Q: The target is a transposase IS200-like domain-containing protein from Bacteroidota: MQLTANSNDTYFVTLTIVYWIDIFTRLQYKDMIIGNLEYCRKEKGLEIFSYVIMTNHLHLIARSTKKTLSNVLRDFKTFTSKELYKAIKENPQESRKRWMIKLFENAGKLNKLNKNFQVWQNKNQPIIMSNYKQFLVKQNYIHQNPVLAGFVANDFEYLYSSAGEDSPLIVDEY

The starting binder is a nanobody, numbered sequentially along its chain: QVQLVESGGGLVQAGGSLRLSCAASGSTISDYVMGWYRQAPGKQRELVAAILDDGSTAYADSVKGRFTLSRDNAKNTVYLQMNSLKPEDTAVYYCNVASNEIYWGQGTQVTVSS

Co-folded model of the target and the binder:
Amino acid sequence: MQLTANSNDTYFVTLTIVYWIDIFTRLQYKDMIIGNLEYCRKEKGLEIFSYVIMTNHLHLIARSTKKTLSNVLRDFKTFTSKELYKAIKENPQESRKRWMIKLFENAGKLNKLNKNFQVWQNKNQPIIMSNYKQFLVKQNYIHQNPVLAGFVANDFEYLYSSAGEDSPLIVDEY
Amino acid sequence: QVQLVESGGGLVQAGGSLRLSCAASGSTISDYVMGWYRQAPGKQRELVAAILDDGSTAYADSVKGRFTLSRDNAKNTVYLQMNSLKPEDTAVYYCNVASNEIYWGQGTQVTVSS
């Protein structure tokens, strides 16, 4: 389990919602993730070379130019946990809020830091990109995720992916 | 230390029913959150249903109205009644309990043929 042993390295990471809850079936919550990724790119030295937002997880190929990638991802998880928790509690259209909030609070209780709530699993499952070929393999994996899940026939049809023709997030050149 | 044993999986035609069981030993389940999860090939694991420590239940939108979660405290067992099964319900189903840590069963295969 080696996240960001070298802050200049590029990693494939997976950020997963606690209890594998499918919170991102609502576009509102995906858009919050996009906004926070953009903030991290502009303000925290995050470079994102590929991404996809699935229903309960996010894949990134990313690097940090300022802090360690681990530190940037921790800040990202902290900010988005608070925003998602509040948005879910306050969304009158979110029929799942009662049990989702209870599960987030249960996950926080189980965390060794005894948090009030937790939205993201602790692990990021980092895989280092040692060369350009490894990057291309993982980029293709990311882009094929929505196709294999059956959401779209072609990768360019999925909006919340770096493969998407209308992707709301402009990725960095590797 | 908690052990979980899932059973009740199998092959069923679309529209059919199955009942999954998750028997726990080593701890009383009524005090804890327990859930059913599933993972199909090429997909991420997802929450199917959970029963909370206060007895209330949670269901994924994709299964709501078709699946029913129940708990039998005398048998220390949680059941998932799956009705109106569809091919997209095909997956390995896992039970867990979230006590002071999370314990998982080995999983049981559910295959829904069209």

Where do they meet?

A: All structures and outcomes here are computed, with a predicted interface score standing in for measurement. The site centres on the target's loop residues Tyr19 and Trp20 and a helical surface bearing Trp99, Lys102 and Leu103. The binder's framework surrounds target Trp20 with Tyr37, Arg45 and Trp104, while its Leu47 hydrogen-bonds to that residue backbone to backbone. CDR2 faces the helix, and CDR3 reaches target Tyr19.

Q: The first round changes binder Val33 to Phe in CDR1 and Ser56 to Ala in CDR2. What happens?

A: The pair is inferior by the score, so the starting design remains the parent sequence. Phe33 rests against target Leu103 and Asn106, which valine only grazes, and position 56 trades a faint contact with target Lys102 for one with Arg98. Contacts also appear elsewhere, including a salt bridge from binder Asp53 to target Lys102, so the contacts do not explain the loss.

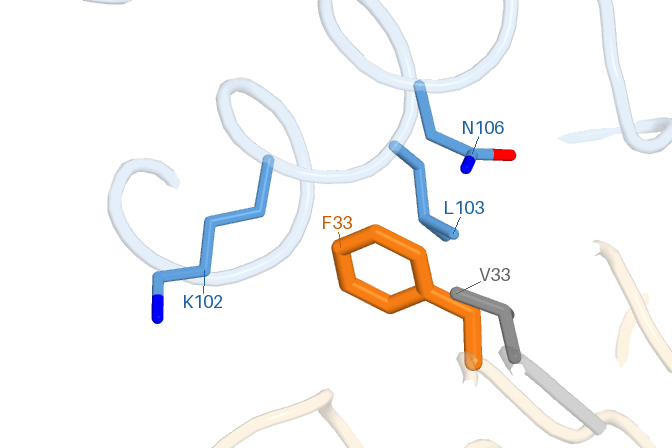
Val33 to Phe beside target Lys102, Leu103 and Asn106, with the old side chain gray, the new one orange and target residues blue. These views use one predicted model apiece and draw its polar contacts as dashes; a bond that most other predictions lack is treated as absent in the text.

Q: What about Leu52 to Tyr in CDR2, with Ala98 to Ser in CDR3?

A: It is a large predicted loss. In the parent sequence, Leu52 lies against target Lys102 and Leu103, and Ala98 against target Tyr19. The variant cannot be placed reliably. Adding hydroxyl groups at these packing positions may be costly, but neither substitution can be blamed alone.

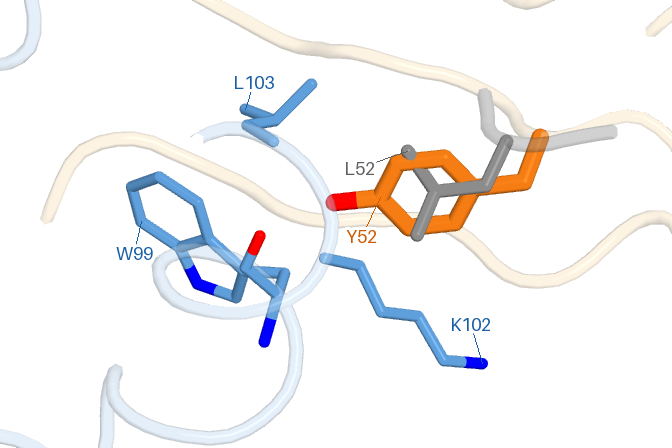
Leu52 to Tyr, laid onto the earlier pose, with target Trp99, Lys102 and Leu103.

Q: And Asn100 to Ser with Ile102 to Met, both in CDR3?

A: Predicted affinity decreases sharply. Neither original residue has a stable target contact, nor does Ser100. Met102 reaches target Tyr19, and new polar contacts form elsewhere, but binder Gln44 leaves target His57 and binder Arg45 loses its backbone hydrogen bond to target Asn56. Those framework losses may outweigh the additions.

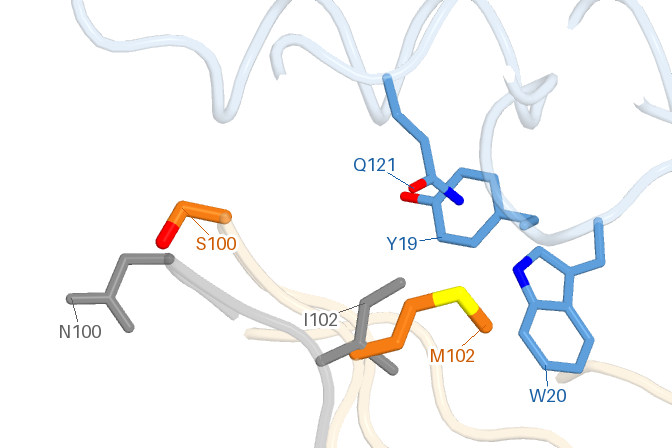
Ile102 to Met and Asn100 to Ser, with the old binder laid onto the new pose, near target Tyr19, Trp20 and Gln121.

Q: How does Asp54 to Val in CDR2 fare?

A: It is predicted to be very harmful. Aspartate forms a salt bridge with target Lys102, and with valine no dependable binding pose emerges. Valine cannot pair with the lysine's positive charge, which suggests that the bridge helps anchor CDR2.

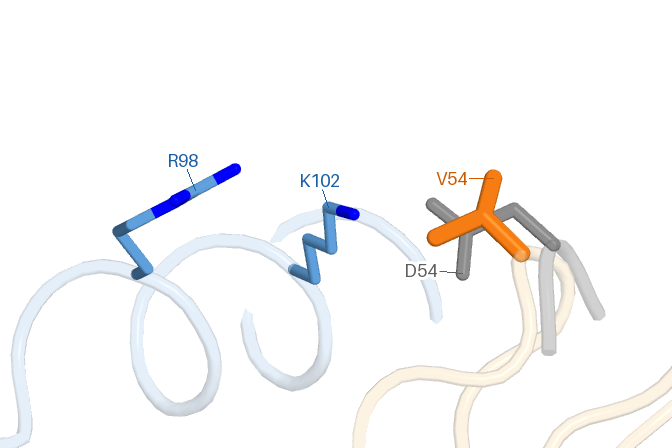
Asp54 to Val beside target Arg98 and Lys102.

Q: And Asp54 to Tyr?

A: The predicted effect is again strongly negative. The salt bridge to target Lys102 is no longer possible, and the binder's placement is uncertain. A ring and a hydroxyl apparently cannot replace the compact, charged carboxylate.

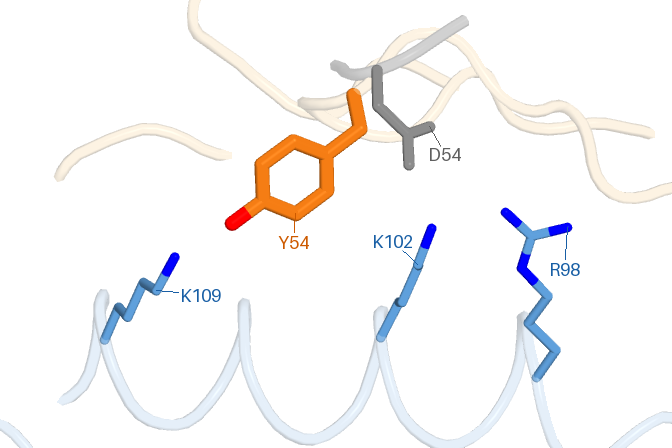
Asp54 to Tyr with target Arg98, Lys102 and Lys109.

Q: What follows from Ala58 to Leu in CDR2 and Ser99 to Leu in CDR3?

A: The variant is far inferior by the score. Position 58 still sits against target Trp99, and binder position 99 still only brushes target Leu110. Binder Leu52 gains contact with target Trp99, but binder Ala98 loses target Tyr19. The added bulk may shift the fit, though the round does not separate the substitutions.

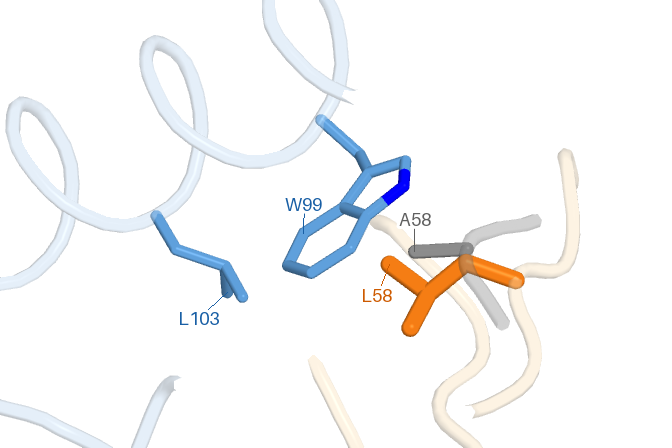
Ala58 to Leu beside target Trp99 and Leu103.

Q: What does Ile102 to Tyr do in CDR3?

A: Predicted affinity increases, and this becomes the parent sequence. Where isoleucine has no consistent partner, tyrosine settles against target Trp20. Its broad ring plausibly extends the aromatic cluster that the framework forms around that tryptophan.

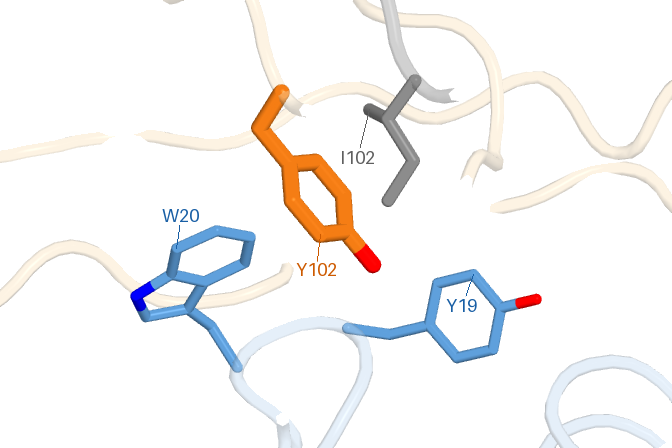
Ile102 to Tyr, with the old binder laid onto the new pose, near target Tyr19 and Trp20.

Q: This round combines Asp54 to Tyr with Tyr102 to Leu. What is the result?

A: A large predicted loss. The binder gives up both its salt bridge to target Lys102 and its new ring against target Trp20, and no reliable pose remains. Asp54 to Tyr is already very damaging alone, so this says little about leucine.

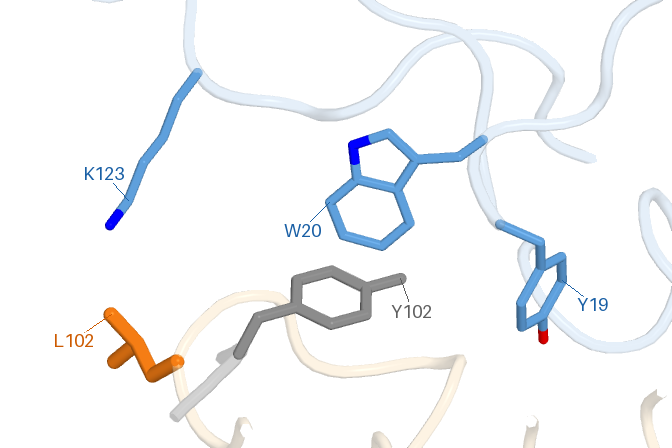
Tyr102 to Leu with target Tyr19, Trp20 and Lys123.

Q: How about Tyr59 to Lys in CDR2?

A: It is predicted to be harmless but brings no gain, so the parent sequence keeps Tyr59. Both side chains only skim target Trp99, which may be why a charge is tolerated. Binder Arg45 loses its packing against target Trp20 without an evident net cost.

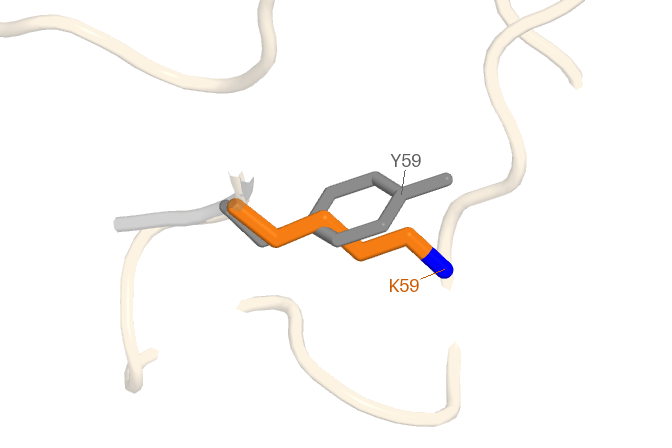
Tyr59 to Lys, with no target residue near enough to be drawn.

Q: And Asn100 to Tyr in CDR3?

A: The predicted effect is strongly negative. Asparagine makes no lasting target contact, and tyrosine only grazes target Leu110, Lys112 and Asn122. The ring may disturb the loop without finding a place to pack, but these light contacts hardly explain so large a drop.

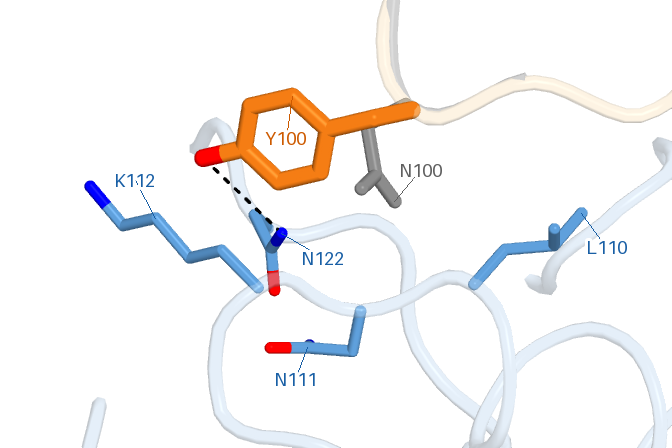
Asn100 to Tyr near target Leu110, Asn111, Lys112 and Asn122.

Q: What happens with Tyr102 to Phe?

A: The predicted effect is neutral, and tyrosine stays. Phenylalanine preserves the contact with target Trp20 and also meets Tyr19. Since only the hydroxyl is removed, the ring seems to supply the benefit.

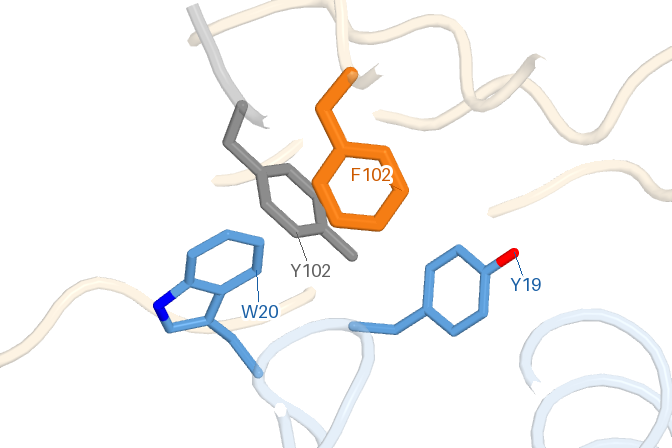
Tyr102 to Phe beside target Tyr19 and Trp20.

Q: What about Val33 to Leu in CDR1?

A: Predicted affinity decreases. In the current parent sequence, valine already fits against target Leu103 and Asn106. Leucine keeps both and adds target Tyr19, so lost contacts are not the explanation. Compact valine may simply fit better, which would also agree with the earlier round containing Phe33.

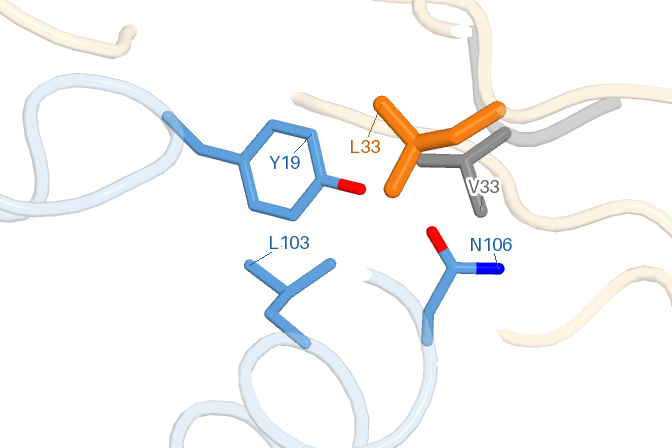
Val33 to Leu with target Tyr19, Leu103 and Asn106.

Q: And Tyr102 to Lys?

A: It is predicted to be very harmful. This position loses its packing against target Trp20 and brings a positive charge close to target Lys123. Repulsion and the missing ring probably both contribute, despite a new contact between binder Glu101 and target Gln121.

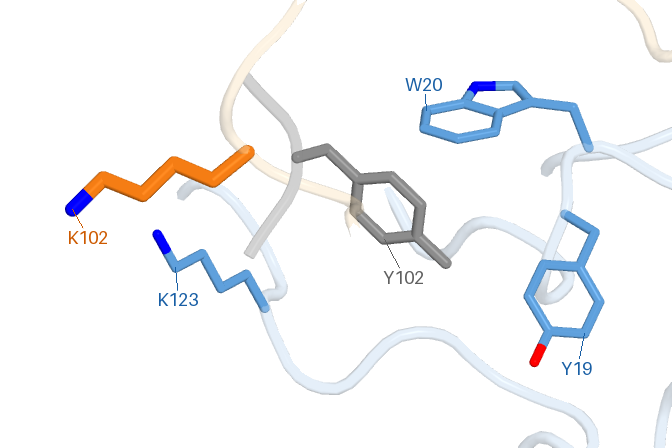
Tyr102 to Lys with target Tyr19, Trp20 and Lys123.

Q: How does Tyr59 to Ile fare?

A: It is a predicted gain, and Ile59 joins Tyr102 in the parent sequence. Isoleucine, like tyrosine, makes only glancing contact with target Trp99, so the contacts offer no explanation. Its branched side chain might support the local backbone shape in a way that tyrosine and lysine do not.

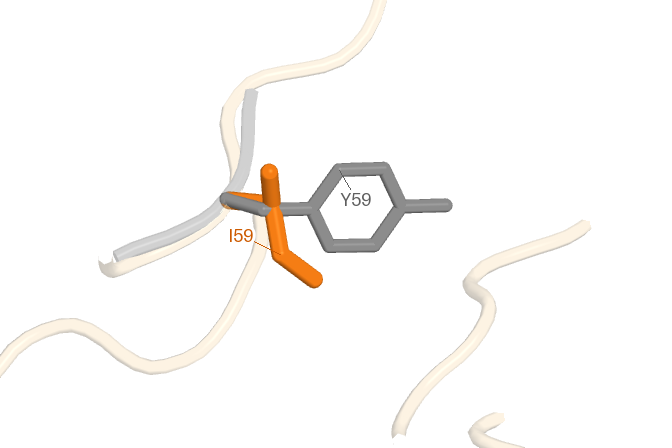
Tyr59 to Ile, with no target residue near enough to be drawn.

Q: What comes of Leu52 to Phe together with Tyr102 to Ile?

A: The pair is superior by the score, and both substitutions are carried forward. Phe52 keeps leucine's contacts with target Lys102 and Leu103 and adds Trp99, plausibly covering more of the helix with its flat, nonpolar ring.

In the outgoing parent sequence, binder Tyr102 lies against target Tyr19, Trp20 and Gln121 and hydrogen-bonds to the Tyr19 backbone. Isoleucine instead meets target Tyr19 and Leu110. Elsewhere, binder Gln44 gains target Trp20 but loses a hydrogen bond to Thr55, binder Leu47 gains target Ile21, and binder Val33 loses target Tyr19 and Leu103. Neither substitution can take the credit alone.

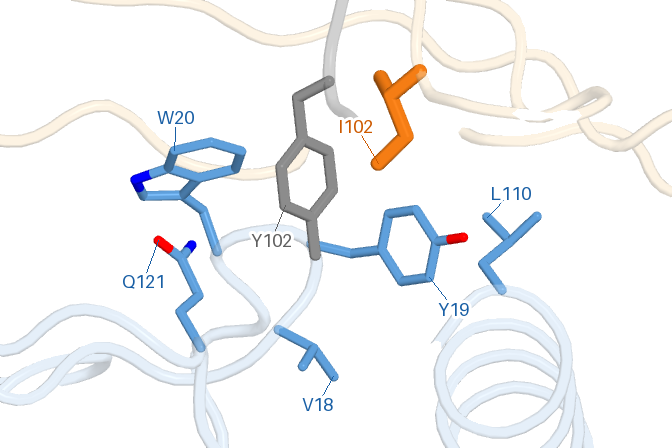
Tyr102 to Ile among target Val18, Tyr19, Trp20, Leu110 and Gln121.

Q: And Phe52 to Val?

A: Predicted affinity decreases steeply, so Phe52 stays. Valine retains target Leu103 but no longer reaches Trp99 or Lys102. Binder Ile102 also loses target Tyr19 and Leu110, and binder Gln44 loses target Trp20. New contacts, including a salt bridge from binder Asp53 to target Lys109, do not compensate. A larger side chain here seems to help seat the whole binder.

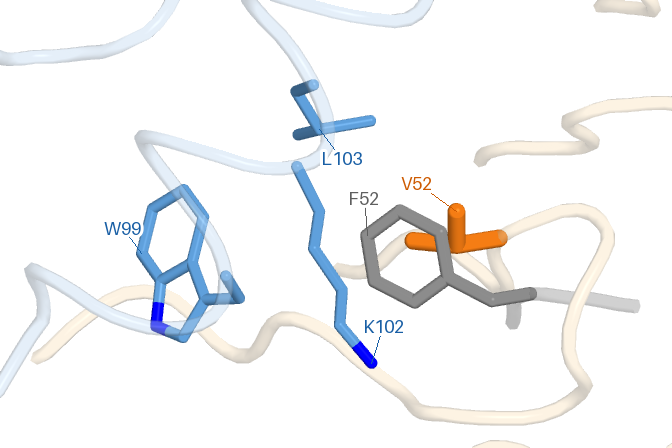
Phe52 to Val beside target Trp99, Lys102 and Leu103.

Q: Which design is best overall?

A: The one carrying Leu52 to Phe and Tyr59 to Ile, with binder position 102 back at its original isoleucine: QVQLVESGGGLVQAGGSLRLSCAASGSTISDYVMGWYRQAPGKQRELVAAIFDDGSTAIADSVKGRFTLSRDNAKNTVYLQMNSLKPEDTAVYYCNVASNEIYWGQGTQVTVSS

It is far superior to the start by the score, and its interface is predicted with confidence.

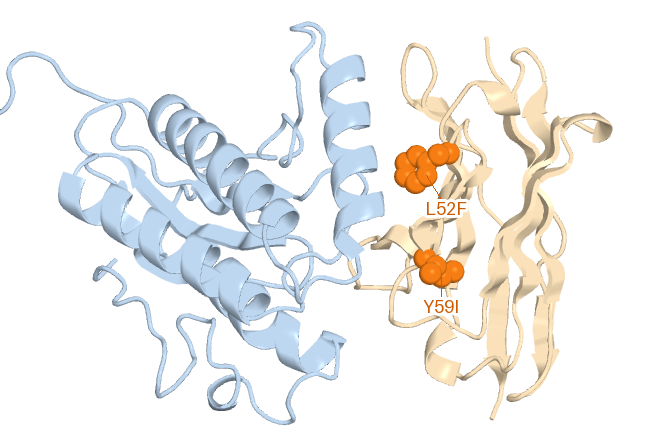
The whole final complex, with the target pale blue, the binder pale orange and side chains that differ from the start as orange spheres.

Q: What does this target want from a binder?

A: The predictions favor a framework that encloses target Trp20, using binder Tyr37, Gln44, Arg45 and Trp104, with backbone hydrogen bonds from Leu47 to target Trp20 and from Arg45 to target Asn56. These positions are never varied, so their role is inferred from the modelled contacts.

Against the helix, they favor a negatively charged Asp54 paired with target Lys102, which binder Ser56 also hydrogen-bonds in the final design, and a large nonpolar residue at binder position 52, with phenylalanine in the best combination. Isoleucine is preferred at 59, probably for indirect reasons. Binder position 102 suits hydrophobic packing near target Tyr19 and Trp20: tyrosine or phenylalanine alongside Leu52, or isoleucine alongside Phe52.

They disfavor replacing the binder's Asp54 with a neutral residue, shrinking position 52 to valine, placing lysine at 102, or enlarging Val33 or Asn100. Keeping the small Ala58 and Ala98 against target Trp99 and Tyr19 also looks prudent, though that evidence comes only from paired substitutions. Extra contacts alone do not ensure a predicted gain.